Minibinder design against a DUF4258 domain-containing protein from Peptococcaceae

Target sequence: MCQRQEGCKAPERCRKVRPEFARSNAQALEEYGQTEYEKLRALFATEGFGCLRLSKHALQREYQKAISEAELRTVILEGDPIEYYANKYGTQKITLWGNVHVGYAKYRTLHIILKKRRSEEKWSVVTVYDPQSKAWQWNENYTERICFCREK

Starting binder, 71 residues: GFPPSREAEIALRMLKAAKRIFRRYFAELEAAADRSGASPAERALIRAFRRKFFRFFRRLRRAILRELQAA

All structures and binding effects reported here are computed predictions, and none is a measurement.

1. F2N+P3S+L65N is predicted to make the binder bind worse than the starting design, which stays the reference. F2 and P3 lie in a loop with no lasting target contact, while L65, on helix 2, rests against target W97 and N141. The mutant cannot be placed reliably on the target. Losing a hydrophobic side chain beside W97 is a plausible cause, though the swaps are not separated.

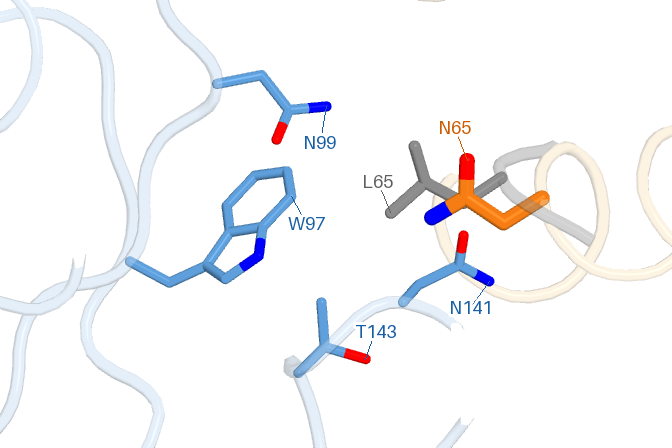
L65N, with the mutant laid onto the earlier design's pose near target W97, N99, N141 and T143 (old side chain gray, new one orange, target residues blue). Dashes in these pictures mark polar contacts in a single prediction; the description keeps to bonds found in a majority of the models.

2. Against the target, L65W makes for a far better predicted binder. The indole keeps the contact with target W97 and trades N141 for N99 and Y107, suggesting that a broad ring covers this partly aromatic patch better than leucine. On helix 1, binder K16 takes over from R20 in a salt bridge to target E78. This mutant becomes the reference.

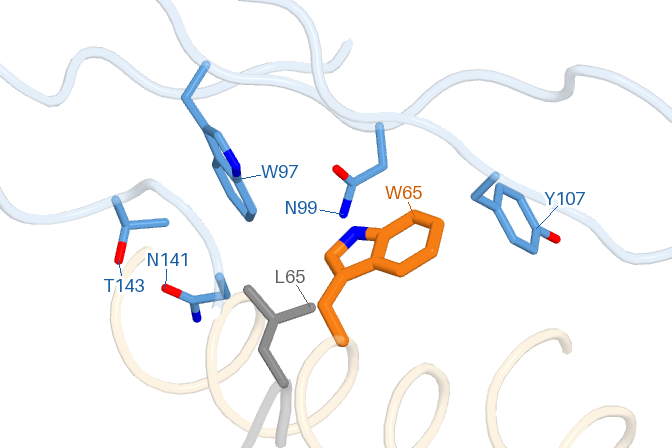
L65W beside target W97, N99, Y107, N141 and T143.

3. With R50K+R62S, the binder is expected to bind much less tightly. In the reference, R50 only grazes target T35, whereas R62 lies along target W97 and T143. No dependable pose emerges for the mutant. Serine is too short to cover the same surface, so R62S is the likelier culprit. Neither swap is kept.

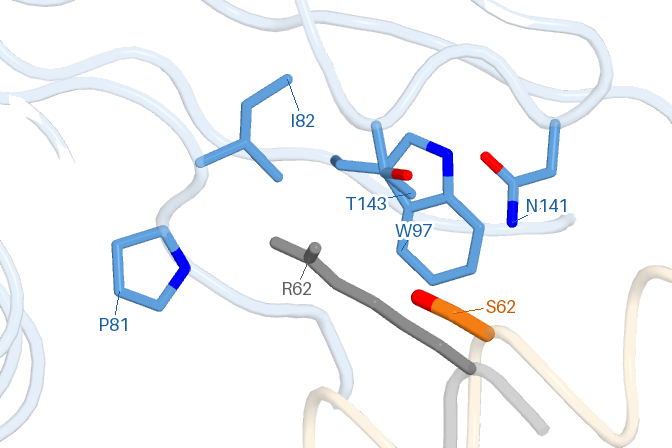
R62S near target P81, I82, W97, N141 and T143.

4. The modelled interaction of R23E+W65S loses much of the reference's strength. R23, on helix 1, forms a salt bridge with target E38 despite sitting close to target R41. Glutamate would face E38 with a like charge, and serine removes the ring that covers target W97, N99 and Y107. Either could account for the loss, and the pose is too uncertain to tell. Both are dropped.

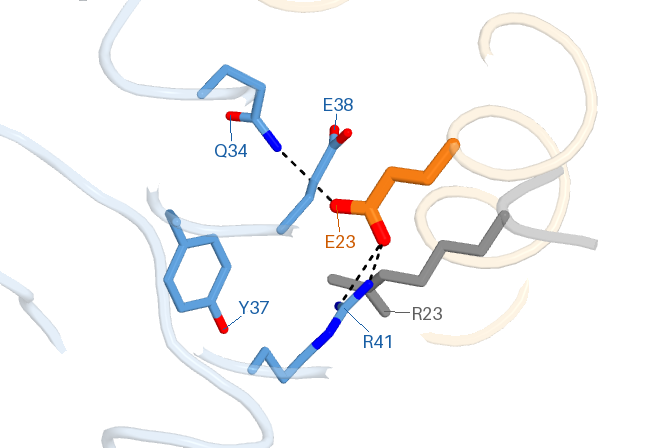
R23E near target Q34, Y37, E38 and R41.

5. My guess from the predictions is that R61K+Q69R strengthens binding. K61 preserves the salt bridge to target D80 and the hydrogen bond to the E78 backbone, and also settles against D80 and W97. Where Q69 only brushed the target, the longer R69 hydrogen-bonds to N99, T109 and N141 and leans on Y142. Both swaps add contacts, so they share the credit and enter the reference together.

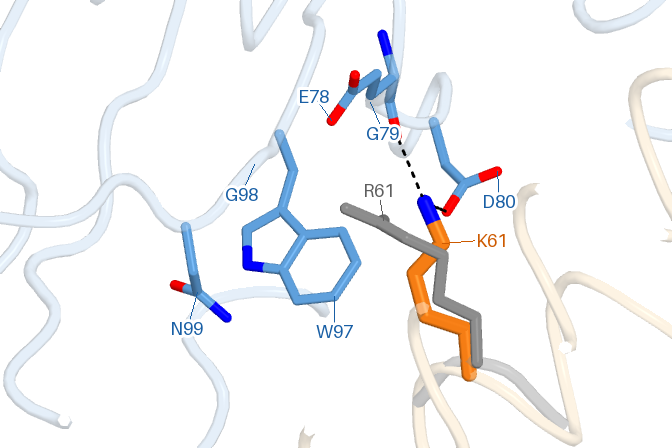
R61K beside target E78, G79, D80, W97, G98 and N99.

6. Think of W65H as a predicted downgrade to binding. Histidine still touches target W97, N99 and Y107 and adds a hydrogen bond to N99, while binder K61 no longer lies as closely against target D80. The smaller ring probably buries less surface than the new bond can make up for. The reference keeps W65.

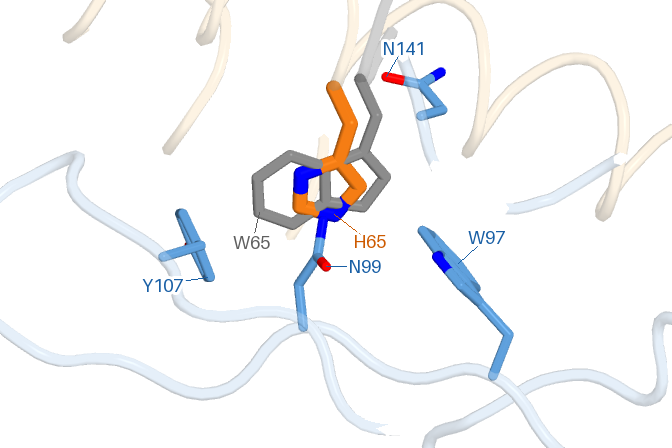
W65H beside target W97, N99, Y107 and N141.

7. A48R+R66A leaves predicted binding about the same. Binder position 48 makes no lasting contact as either alanine or arginine, and position 66 only skims target N141 before and after. Neither side chain appears to matter much in this pose, and the reference stands.

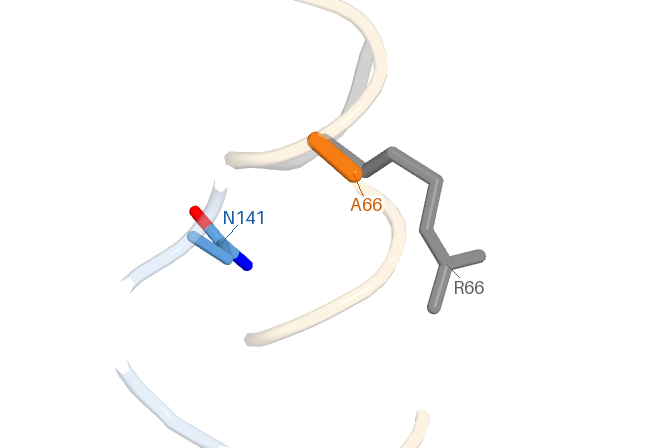
R66A near target N141.

8. Against the target, K19R+R47H+W65H makes for a worse predicted binder. R19 retains the salt bridge to target D80 and adds hydrogen bonds to the backbone of E78 and G79. Position 47 stays out of contact, and H65 again bonds to target N99. Binder K16 loses its salt bridge to target E78, and R69 trades a bond to target T109 for one to the E140 backbone. W65H alone is already unfavorable and may explain the result. Nothing is carried forward.

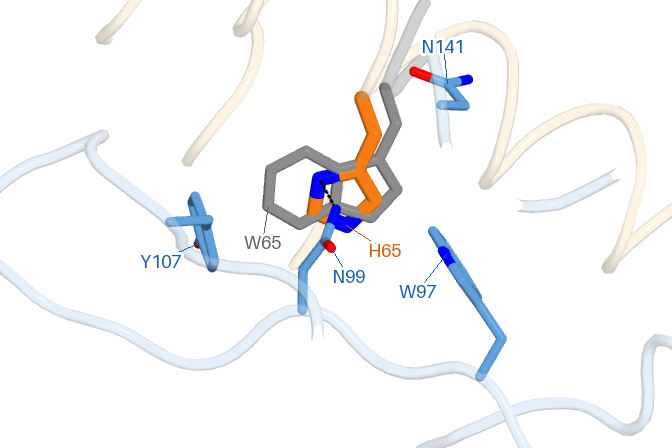
W65H, within the triple mutant, beside target W97, N99, Y107 and N141.

9. With K16Y+K61Y, the binder is expected to bind far less tightly. The reference's lysines pair with target acids, K16 with E78 and K61 with D80, and the mutant has no reliable placement. Tyrosine is bulky and uncharged, so it probably suits this acidic stretch poorly at one or both positions. The lysines stay.

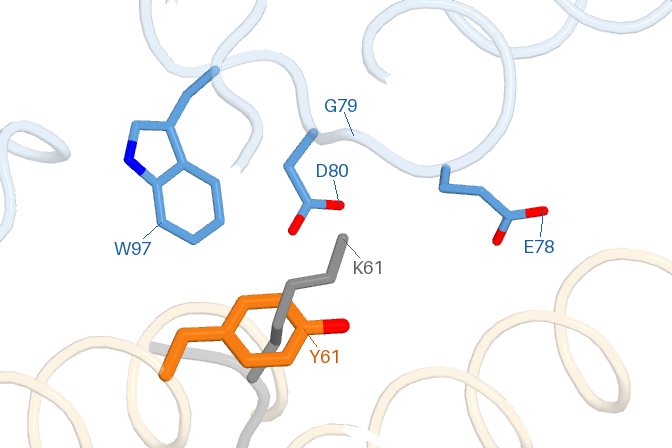
K61Y near target E78, G79, D80 and W97.

10. The modelled interaction of R23K+R55K loses strength against the reference. Both salt bridges survive, K23 to target E38 and K55 to target E30. However, K23 no longer lies against target R41, and binder R69 lets go of target N141. Charge alone may not replace arginine's reach and flat guanidinium group, though the contacts explain this only partly. The mutant is set aside.

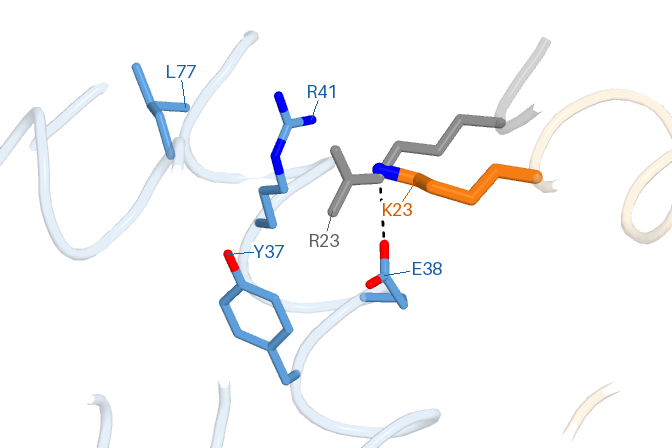
R23K near target Y37, E38, R41 and L77.

11. Going by the predictions, K19R+R58F+W65H strengthens binding. F58 gives up the arginine's hydrogen bond to target Q34 and nestles against D80, I82, W97 and T143. R19 adds a bond to the target G79 backbone, and H65 bonds to N99 but leaves W97. The pose shifts, bringing binder L12 onto target Y107 and letting R55 bond to target Q34. Mutant 8 shares K19R and W65H and fares worse, which points to the phenyl ring filling a partly hydrophobic site, although that mutant also carries R47H. All three swaps join the reference.

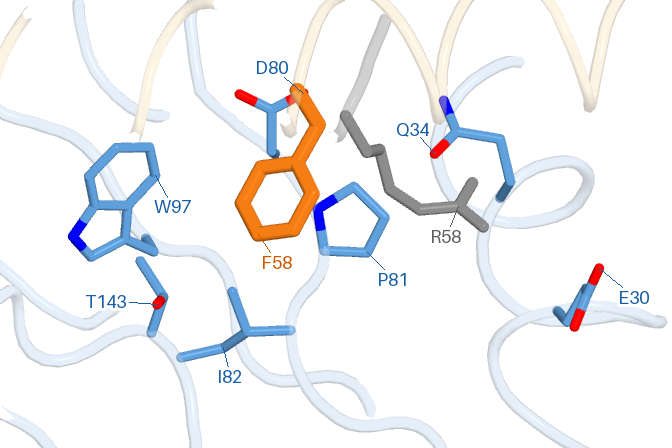
R58F among target E30, Q34, D80, P81, I82, W97 and T143.

12. Think of S5A+R51A as a predicted upgrade to binding. Position 5 only brushes target Y104 and A105 with either side chain. A51 gives up the arginine's hydrogen bond to the target E30 backbone and sits against Q34, while binder H65 regains target W97. A small residue at 51 may let helix 2 seat better, and alanine favors helices more than serine does, but neither effect is isolated. This mutant becomes the reference.

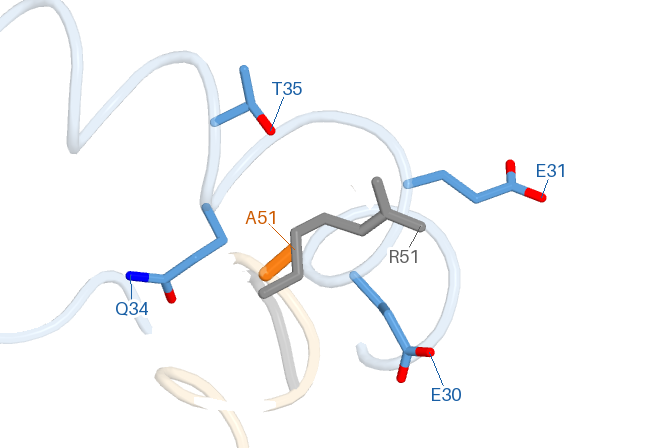
R51A near target E30, E31, Q34 and T35.

13. R19K+R55M is predicted to make the binder bind worse. K19 holds the salt bridge to target D80 but loses the backbone bonds to E78 and G79. M55 still covers target L29, E30 and Q34, yet gives up the hydrogen bonds to Q34 and the P81 backbone. The arginines' hydrogen bonding therefore seems useful at one or both sites, and they stay.

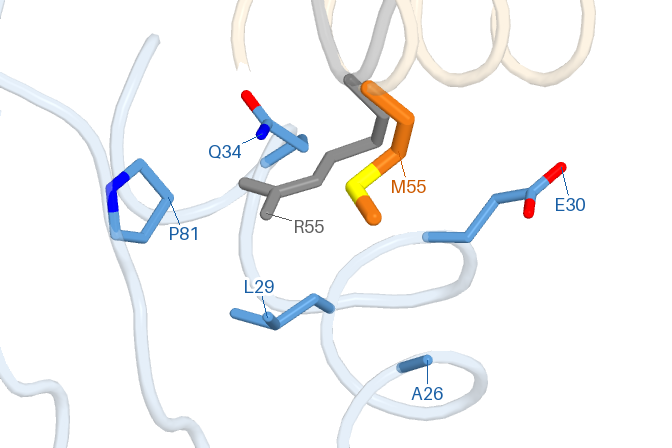
R55M near target A26, L29, E30, Q34 and P81.

14. Against the target, A48R+F54L makes for an essentially unchanged predicted binder. R48 again finds no steady partner. L54 keeps the phenylalanine's contact with target Q34 and also touches E38, so an aromatic ring seems unnecessary here. The reference is retained.

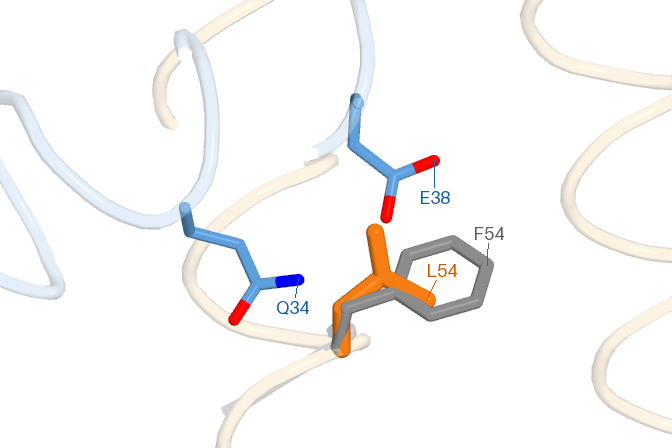
F54L beside target Q34 and E38.

15. With K16R+L29V+F54L, the binder is expected to bind about as tightly. R16 rests on target E78 as lysine did, binder position 29 stays clear of the target, and L54 again meets target Q34 and E38. Binder R19 exchanges its bond to the target G79 backbone for a salt bridge with E78. These conservative swaps appear tolerated, but none is adopted.

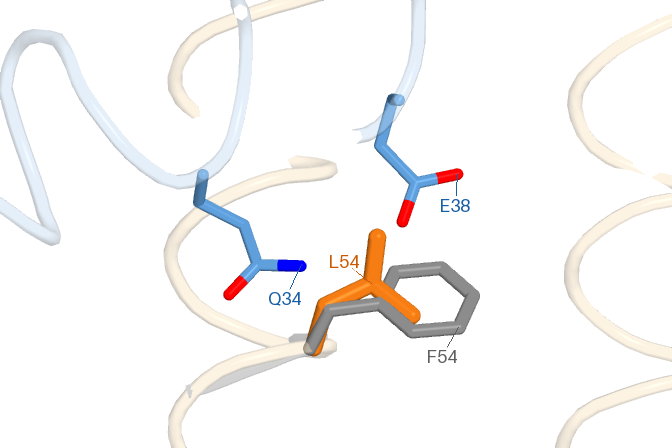
F54L, within the triple mutant, beside target Q34 and E38.

16. The modelled interaction of F58M+L68W loses strength against the reference. M58 keeps target D80 and W97 but no longer reaches I82 or T143. W68 retains the leucine's contacts with target A105 and Y107 and adds a bond to the A105 backbone, while binder E9 loses its bond to Y107 and R55 lifts off target L29 and E30. Poorer filling at 58 or crowding at 68 could be responsible. Both swaps are dropped.

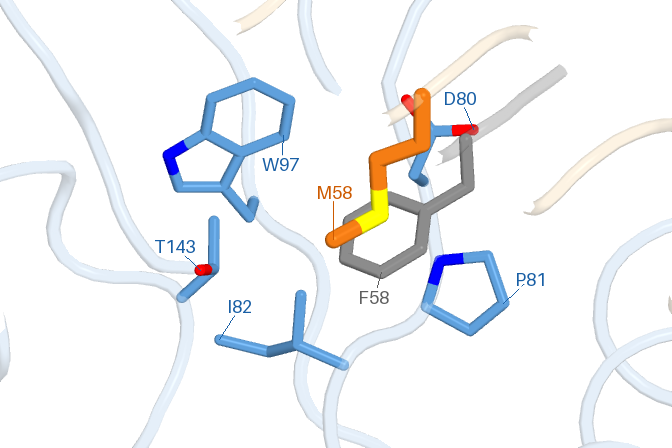
F58M near target D80, P81, I82, W97 and T143.

The best design is mutant 12, predicted to bind far better than the start. It carries S5A+K19R+R51A+R58F+R61K+L65H+Q69R.

Final sequence: GFPPAREAEIALRMLKAARRIFRRYFAELEAAADRSGASPAERALIRAFRAKFFRFFFRLKRAIHRELRAA

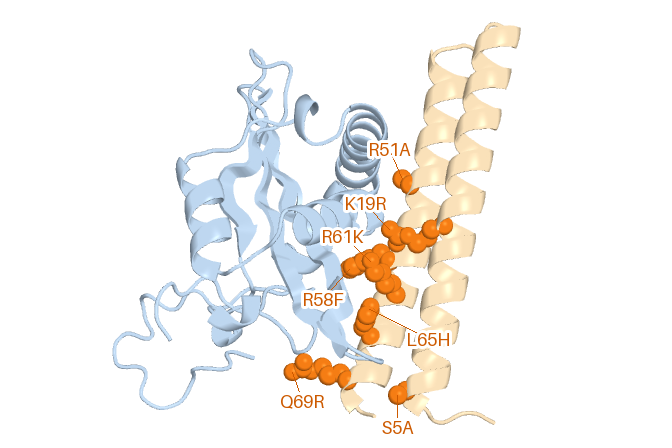
The final complex, with the target pale blue, the binder pale orange and side chains that differ from the start as orange spheres.

The predictions favor rings on helix 2 around target W97: phenylalanine at binder 58, reaching I82 and T143, and an aromatic residue at 65, against N99 and Y107. Tryptophan at 65 gives the clearest single gain, and histidine comes out ahead only in the company of F58. Binder E9, L12 and L68 complete the cover of target Y107.

Around this center, the predictions favor long, positive side chains. Binder K16, R19 and K61 serve the target's E78 to D80 stretch, R23 pairs with target E38, and K52 with target E30. R55 bonds to target Q34 and P81, R62 rests on target T143, and R69 reaches target E140. Alanine suits binder 51, position 54 accepts phenylalanine or leucine, and 48 and 66 appear permissive.

The swaps to avoid, on evidence from combined mutants, are small polar residues at 62 or 65, an acid at 23, tyrosines at 16 and 61, and replacements for R55 or F58 that give up their hydrogen bonds or surface coverage.